# Binding a death-on-curing family toxin, substitution by substitution

A phenylalanine on one of the target's helices stands out at this site, surrounded by side chains of the starting 70-residue minibinder. The target is a death-on-curing family toxin of a type II toxin-antitoxin system from an unclassified Lysinibacillus, possibly just one domain of it. All structures and effects on binding here come from a computer model's judgment of the interface, not from measurement.

Target sequence: MINRLSVQEVIGLHEIVAQFAPKETTGVKNLGSLESAVNKMDAGFGDFELYPSVIEKAAALVWGITKAHAFHNANKRTALICLDVFLEINGYQLNFGEKEAEDLIVDIAEDRFGSNEVSRSLVEYLFEKTIKKEIE

Starting binder: MKLDINDPRVQRAAEKLGRLLDAYDPGGNVSANFDSPEAYRQALAKALVFLDQIAERNGVRSFARRLLAQ

In silico complex, binder last:
Amino acid sequence: MINRLSVQEVIGLHEIVAQFAPKETTGVKNLGSLESAVNKMDAGFGDFELYPSVIEKAAALVWGITKAHAFHNANKRTALICLDVFLEINGYQLNFGEKEAEDLIVDIAEDRFGSNEVSRSLVEYLFEKTIKKEIE
Amino acid sequence: MKLDINDPRVQRAAEKLGRLLDAYDPGGNVSANFDSPEAYRQALAKALVFLDQIAERNGVRSFARRLLAQ
């Protein structure tokens, strides 16, 4: 069974990362866009899932939050913390540093993985950069 | 065991995290956004508790609990 973040948990993670930013408007700008982004990992047709694996769902999540711009600020930081927590609760961790994490989100925002959909190259990148943790 | 923000161990973990983050912020830019060092520590403690709640719900040991073990 693949563990998920709820929309409310994503909002809570946003509130966490937004606290440490300068005095800026925070919070949800577009709840519908946020809900769509969080639920993108469950997209499919009938019983067919577009993103059946943990890594594919992680790609959908980070892409969705980055592209949706559903918060007033801290959208990139929110996408990163959600990706990290989602992988962690499913027994994985990202095997890259802060620079690579920042570059990933910038690359998604600038359509370097493609503009219209969660790309195969994004999934392959995350698969390469993700390692399985021992369950504690 | 549910983490409590008022637990002295959680408060000490928040202090450790704060000192670590301050080492990477020599100008004090992040901590200066808060009214006091205590407000900054409380924000960190709240973050640790929230992350632990998500981890515990999913049967995973949180970063916060690893800090508490140090």

Substitutions are always made in the binder, beginning from the working design, the best one so far.

## Design 1

Asn33 touches target Pro22, and Val60 touches target Ile89. What follows from changing these loop residues, Asn33 to Phe and Val60 to Asn?

Result: The design is far less likely to bind, by the model. It cannot be placed reliably on the target, so no contacts explain the loss.

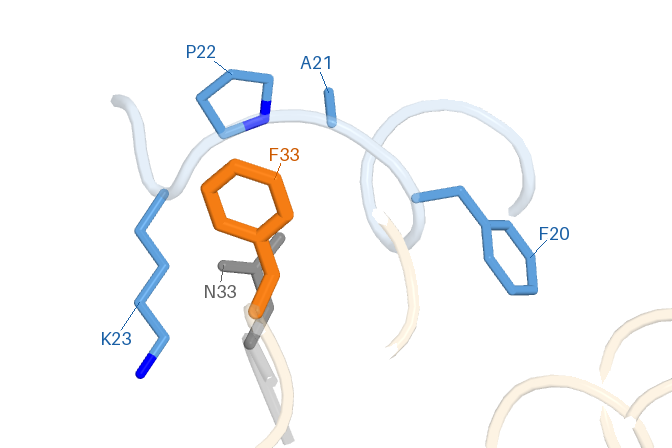
Asn33 to Phe near target Phe20 and Pro22, with the old side chain gray, the new one orange and target residues blue. Throughout, dashed lines are the polar contacts of just the one model drawn; some don't hold up in repeat predictions, and the text doesn't count them.

## Design 2

Loop residue Val30 rests on target Phe20, while Arg41 in helix 2 has no stable contact. What do Val30 to Ile and Arg41 to Leu do?

Result: The binder is predicted to bind more tightly, and both substitutions carry forward. Ile30 stays on Phe20, and binder Leu21, Ala23 and Tyr24 gain contacts with target Phe20, Glu98 and Leu80, respectively. Helix 1 may have settled closer.

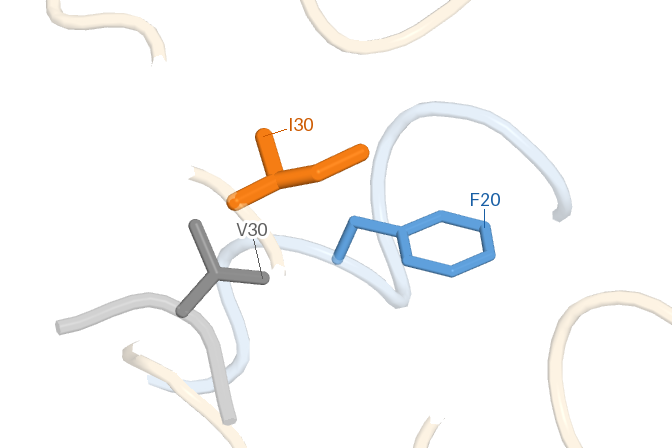
Val30 to Ile beside target Phe20.

## Design 3

Ile30 and its loop neighbor Phe34 contact target Phe20; Leu51 in helix 2 grazes target Leu13 and Val85. How do Ile30 to Leu, Phe34 to Gln and Leu51 to Ile fare?

Result: Predicted binding is much weaker. Leu30 holds its contact and Ile51 remains marginal, but Gln34 hardly reaches Phe20. A polar amide may cover that ring poorly.

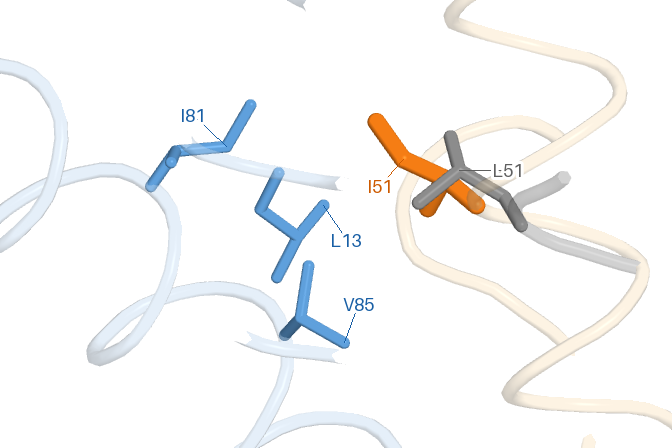
Leu51 to Ile near target Leu13, Ile81 and Val85.

## Design 4

Loop residue Asp25 forms a salt bridge with target Arg77, as Arg66 in helix 3 does with target Glu88. What about Asp25 to Lys with Arg66 to Phe?

Result: This design is predicted to bind more weakly. Lys25 touches target Pro22 but puts positive charge near Arg77, and Phe66 has no lasting contact. Either lost charge pair could contribute.

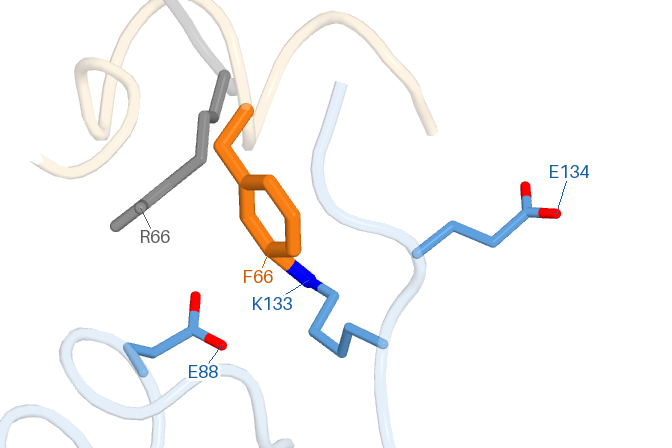
Arg66 to Phe near target Glu88 and Lys133.

## Design 5

Leu44 in helix 2 lies against target Phe20, and Val60 against target Ile89. What happens with Leu44 to Phe and Val60 to Ile?

Result: By the model, binding becomes far less likely. Ile60 keeps its partner, but Phe44 only brushes Phe20, and binder Tyr24 loses its hydrogen bond to target Asp84. The added bulk may shift the binder.

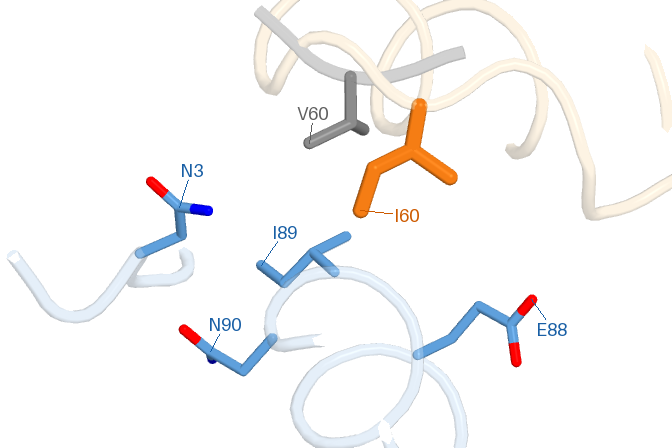
Val60 to Ile near target Glu88 and Ile89.

## Design 6

Leu44 contacts target Phe20, and Arg66 pairs with target Glu88. How does the binder respond to Leu44 to Ala and Arg66 to Lys?

Result: Weaker binding is predicted. Lys66 preserves the salt bridge, while Ala44 scarcely meets Phe20, suggesting that alanine is too short here.

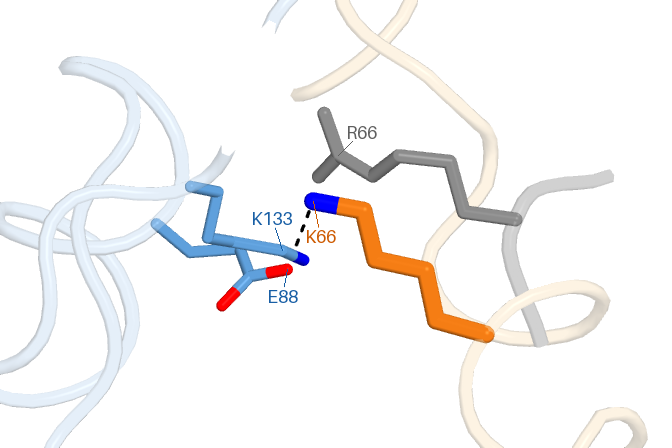
Arg66 to Lys near target Glu88 and Lys133.

## Design 7

In helix 2, Tyr40 leans on target Phe20, and Leu51 skims target Leu13 and Val85. What comes of Tyr40 to Thr with Leu51 to Phe?

Result: The model finds this design much less likely to bind. With no dependable bound arrangement, the cause remains open.

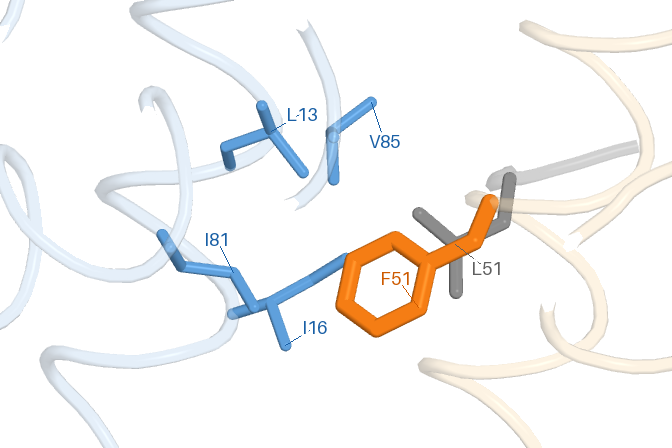
Leu51 to Phe near target Leu13, Ile16, Ile81 and Val85.

## Design 8

Phe50 in helix 2 spans target Glu9, Gly12, Leu13 and Ile16; Phe63 in helix 3 touches target Glu88. What do Phe50 to His and Phe63 to Leu bring?

Result: The binder is predicted to bind far more weakly. His50 retains only Ile16, Leu63 makes a backbone hydrogen bond to Glu88, and binder Ile54 leaves target Leu5 and Val85. Reduced nonpolar packing is a plausible cause, through either substitution.

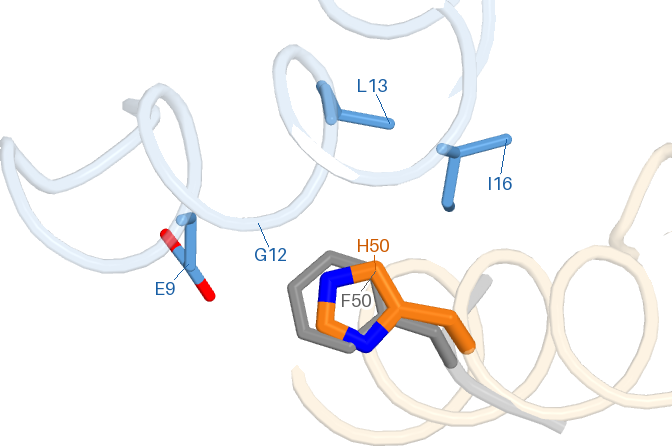
Phe50 to His near target Glu9, Gly12, Leu13 and Ile16.

## Design 9

Along helix 2, Leu44 meets target Phe20 and Ala47 meets target Ile16. What is the effect of Leu44 to Lys and Ala47 to Thr?

Result: Binding is much less likely, by the model. Both contacts persist, and Thr47 adds a hydrogen bond to target Gln19, so contacts alone do not explain it. Burying polar groups may be costly.

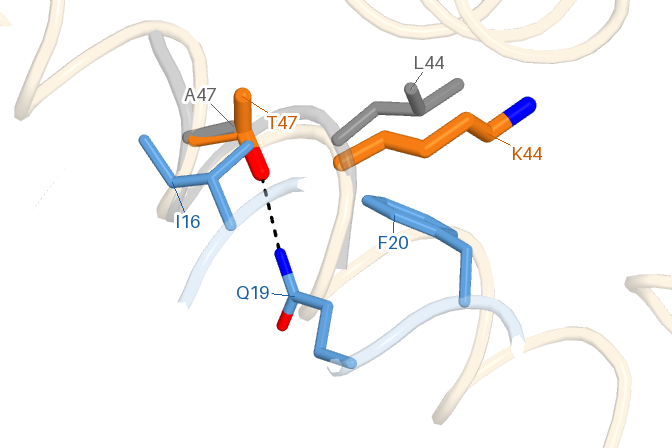
Ala47 to Thr and Leu44 to Lys near target Ile16, Gln19 and Phe20.

## Design 10

Asn58 in helix 2 touches target Asn3 and Ile89; Arg65 in helix 3 has no regular partner. How do Asn58 to His and Arg65 to Glu fare?

Result: Tighter binding is predicted, and this becomes the working design. His58 keeps those contacts and adds a hydrogen bond to the backbone of target Arg4. That may help, though so may the charge reversal at position 65.

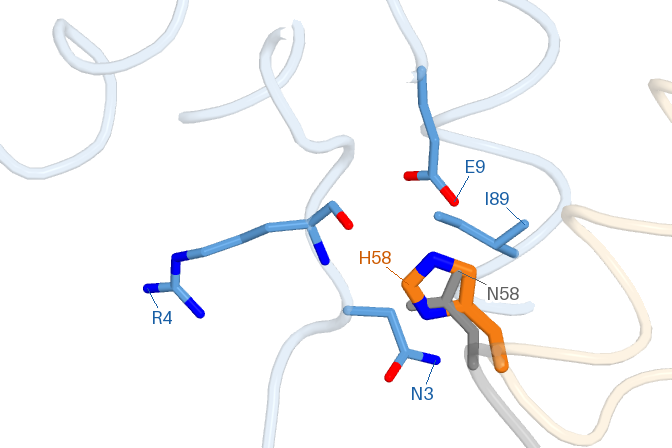
Asn58 to His near target Asn3, Arg4 and Ile89.

## Design 11

Tyr24 in helix 1 sits among target Leu80, Ile81 and Ala101 and hydrogen-bonds to target Asp84. In the loop, Ile30 touches target Phe20 and Ala32 has no stable contact. What about Tyr24 to Phe, Ile30 to Pro and Ala32 to Gly?

Result: The design is predicted to bind more weakly. Phe24 keeps the nonpolar contacts but loses Asp84, and Pro30 stays on Phe20. The missing hydroxyl or altered loop flexibility could be responsible.

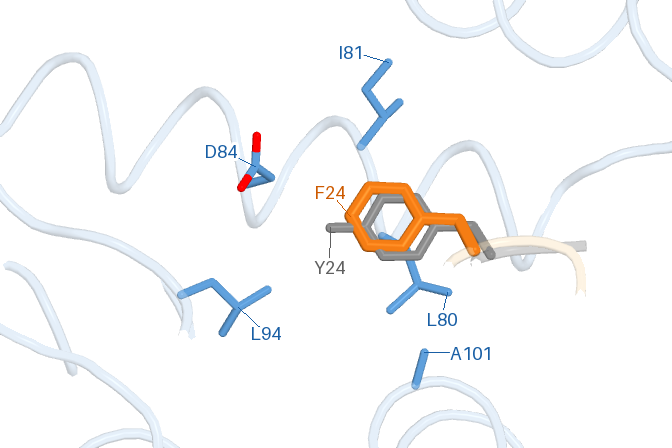
Tyr24 to Phe near target Leu80, Ile81, Asp84 and Ala101.

## Design 12

In helix 2, Leu51 lightly touches target Leu13, Ile16 and Val85, and Arg57 pairs with target Glu9. What follows from Leu51 to Tyr and Arg57 to Lys?

Result: The model makes binding less likely. Tyr51 contacts the same residues more fully and Lys57 keeps the salt bridge, leaving the decline unexplained.

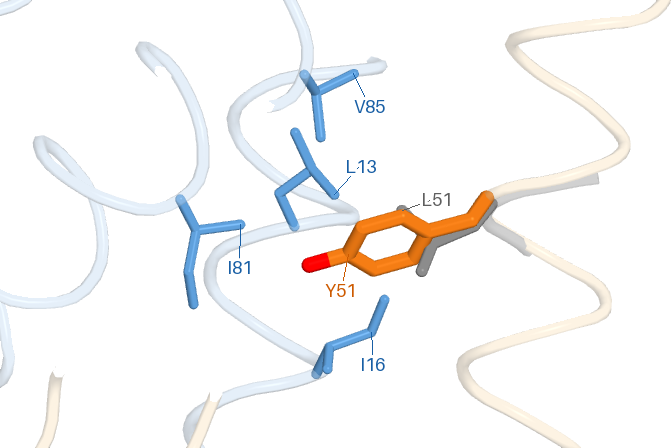
Leu51 to Tyr near target Leu13, Ile16 and Val85.

## Design 13

Phe50 covers target Gly12, Leu13 and Ile16, while loop residue Arg61 grazes target Glu136. What happens with Phe50 to Ala and Arg61 to Glu?

Result: Predicted binding is about unchanged, and the working design stays. Ala50 reaches only Ile16, Glu61 brushes target Lys133, and binder His58 gains a hydrogen bond to target Glu9. The ring may be dispensable, or its loss compensated.

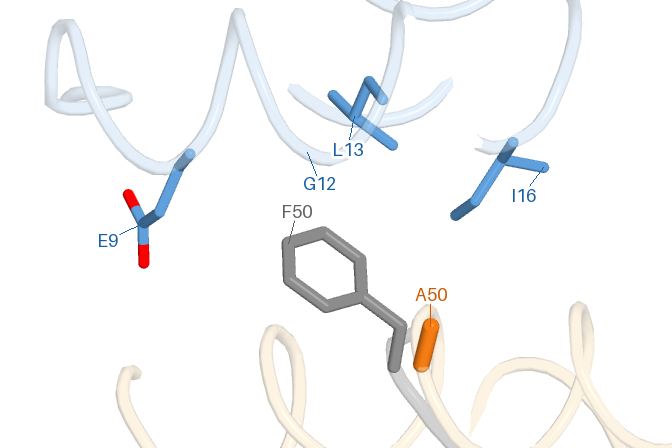
Phe50 to Ala near target Gly12, Leu13 and Ile16.

## Design 14

Tyr40 contacts target Phe20, and Phe63 lies across target Val85, Glu88 and Ile89. What do Tyr40 to Leu and Phe63 to Met do?

Result: Far weaker binding is predicted. Leu40 still meets Phe20, but Met63 trades the ring's packing for a backbone hydrogen bond to Glu88. The echo of design 8 suggests that Phe63 matters, though neither design isolates it.

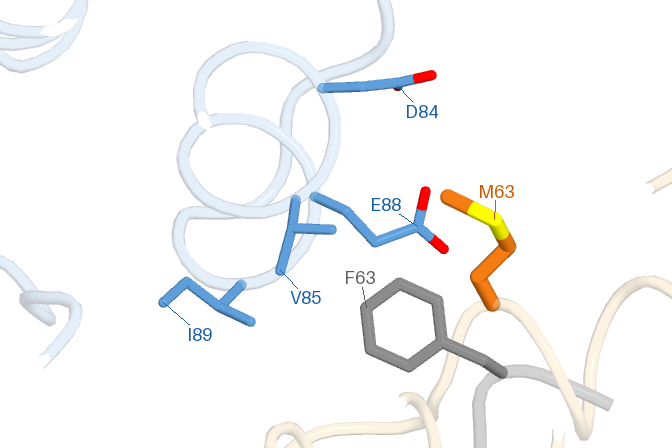
Phe63 to Met near target Val85, Glu88 and Ile89.

## Design 15

With Ile30 on target Phe20 and Phe63 on target Val85, Glu88 and Ile89, how do Ile30 to Glu and Phe63 to Trp fare?

Result: This binder is less likely to bind, by the model. Trp63 retains only Val85, and Glu30 sets a charge against Phe20. Either an oversized ring or a poorly solvated carboxylate might account for it.

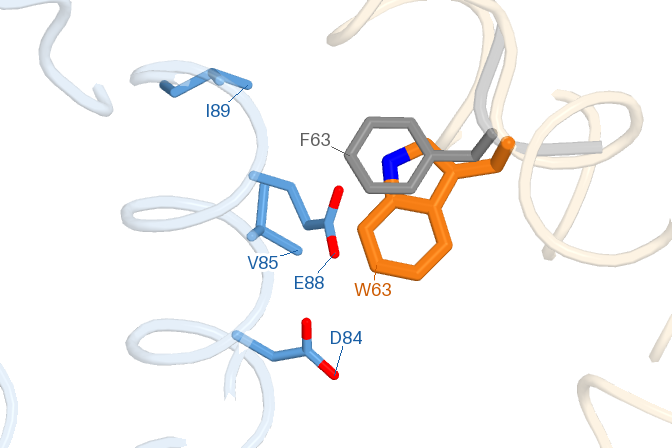
Phe63 to Trp near target Val85, Glu88 and Ile89.

## Design 16

Binder Leu20 in helix 1 just reaches target Asp84, and Asp25 touches target Arg77. What comes of Leu20 to Arg with Asp25 to Ser?

Result: The design is predicted to bind more tightly, and both substitutions are kept. Arg20 forms salt bridges with target Asp84 and Glu88, while Ser25 only skims Arg77. Matching the acidic patch is the likeliest reason.

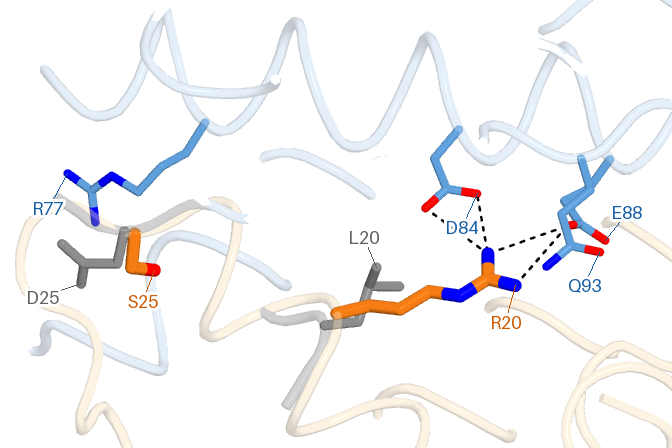
Leu20 to Arg and Asp25 to Ser near target Arg77, Asp84 and Glu88.

## Design 17

Asn33 touches target Pro22 and hydrogen-bonds to the backbone of target Phe20; Arg66 holds target Glu88 by both side chain and backbone. What about Asn33 to Ile and Arg66 to Lys?

Result: Predicted binding weakens. Ile33 rests on Phe20 and Pro22 without the hydrogen bond, and Lys66 keeps only the bond to Glu88's backbone. The lost polar interactions probably contribute.

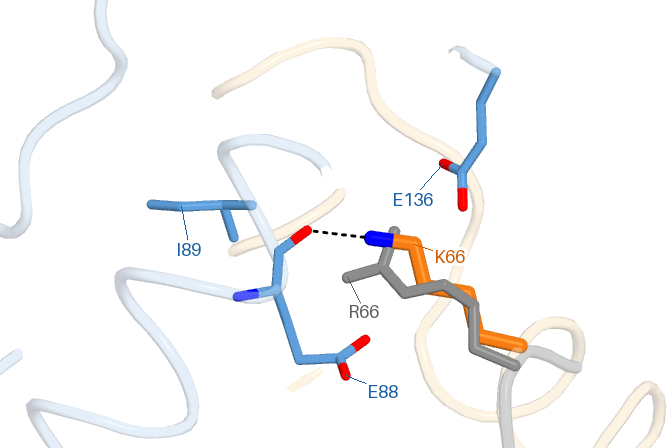
Arg66 to Lys near target Glu88 and Ile89.

## Design 18

Phe34 contacts target Phe20, Ala45 in helix 2 has no lasting partner, and His58 engages target Asn3, Arg4 and Ile89. What follows from Phe34 to Met, Ala45 to Val and His58 to Asn?

Result: The model predicts tighter binding, and all three carry forward. Met34 stays on Phe20, Val45 gains no stable contact, and Asn58 keeps only Asn3. These contacts do not explain the gain.

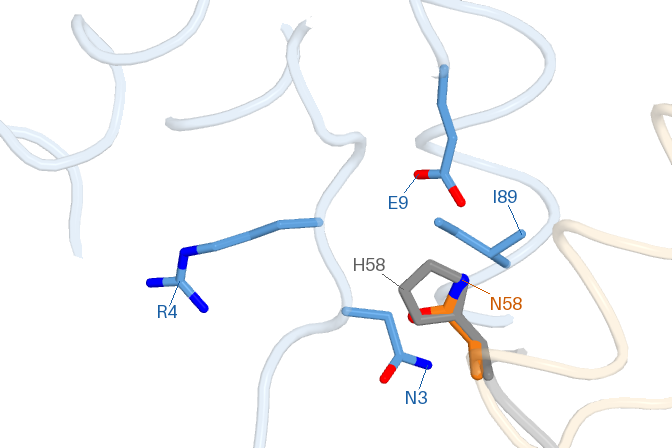
His58 to Asn near target Asn3, Arg4 and Ile89.

## The resulting binder

Design 18 is the best overall and is predicted to bind far more tightly than the start. It carries Leu20 to Arg, Asp25 to Ser, Val30 to Ile, Phe34 to Met, Arg41 to Leu, Ala45 to Val and Arg65 to Glu.

Final sequence: MKLDINDPRVQRAAEKLGRRLDAYSPGGNISANMDSPEAYLQALVKALVFLDQIAERNGVRSFAERLLAQ

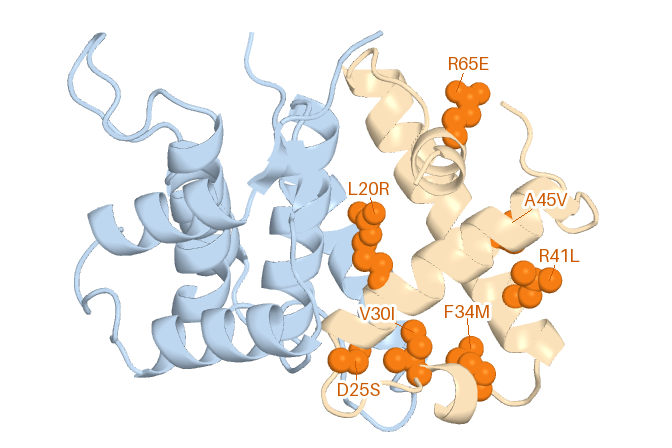
The final complex, with the target pale blue, the binder pale orange and side chains that differ from the start as orange spheres.

## What this target wants

Substitutions always come in groups here, so preferences at single positions are inferences. The predictions favor a largely nonpolar enclosure for target Phe20, built from binder Leu21, Ile30, Met34, Tyr40, Ala43 and Leu44, with Asn33 bonding to its backbone. They also favor binder Phe63 over target Val85 and Ile89. Binder Ala47, Phe50 and Ile54 cover the patch around target Leu13 and Ile16, although Phe50 appears replaceable.

For the target's acidic residues, the predictions favor binder Arg20 at Asp84 and Glu88, binder Arg66 at Glu88, binder Arg57 at Glu9, and the hydroxyl of binder Tyr24 at Asp84.

They disfavor designs with charged or small polar replacements around target Phe20, a resized binder Leu44, a replaced Val60 or Phe63, an aromatic ring at binder position 51, or lysine in place of Arg57 or Arg66.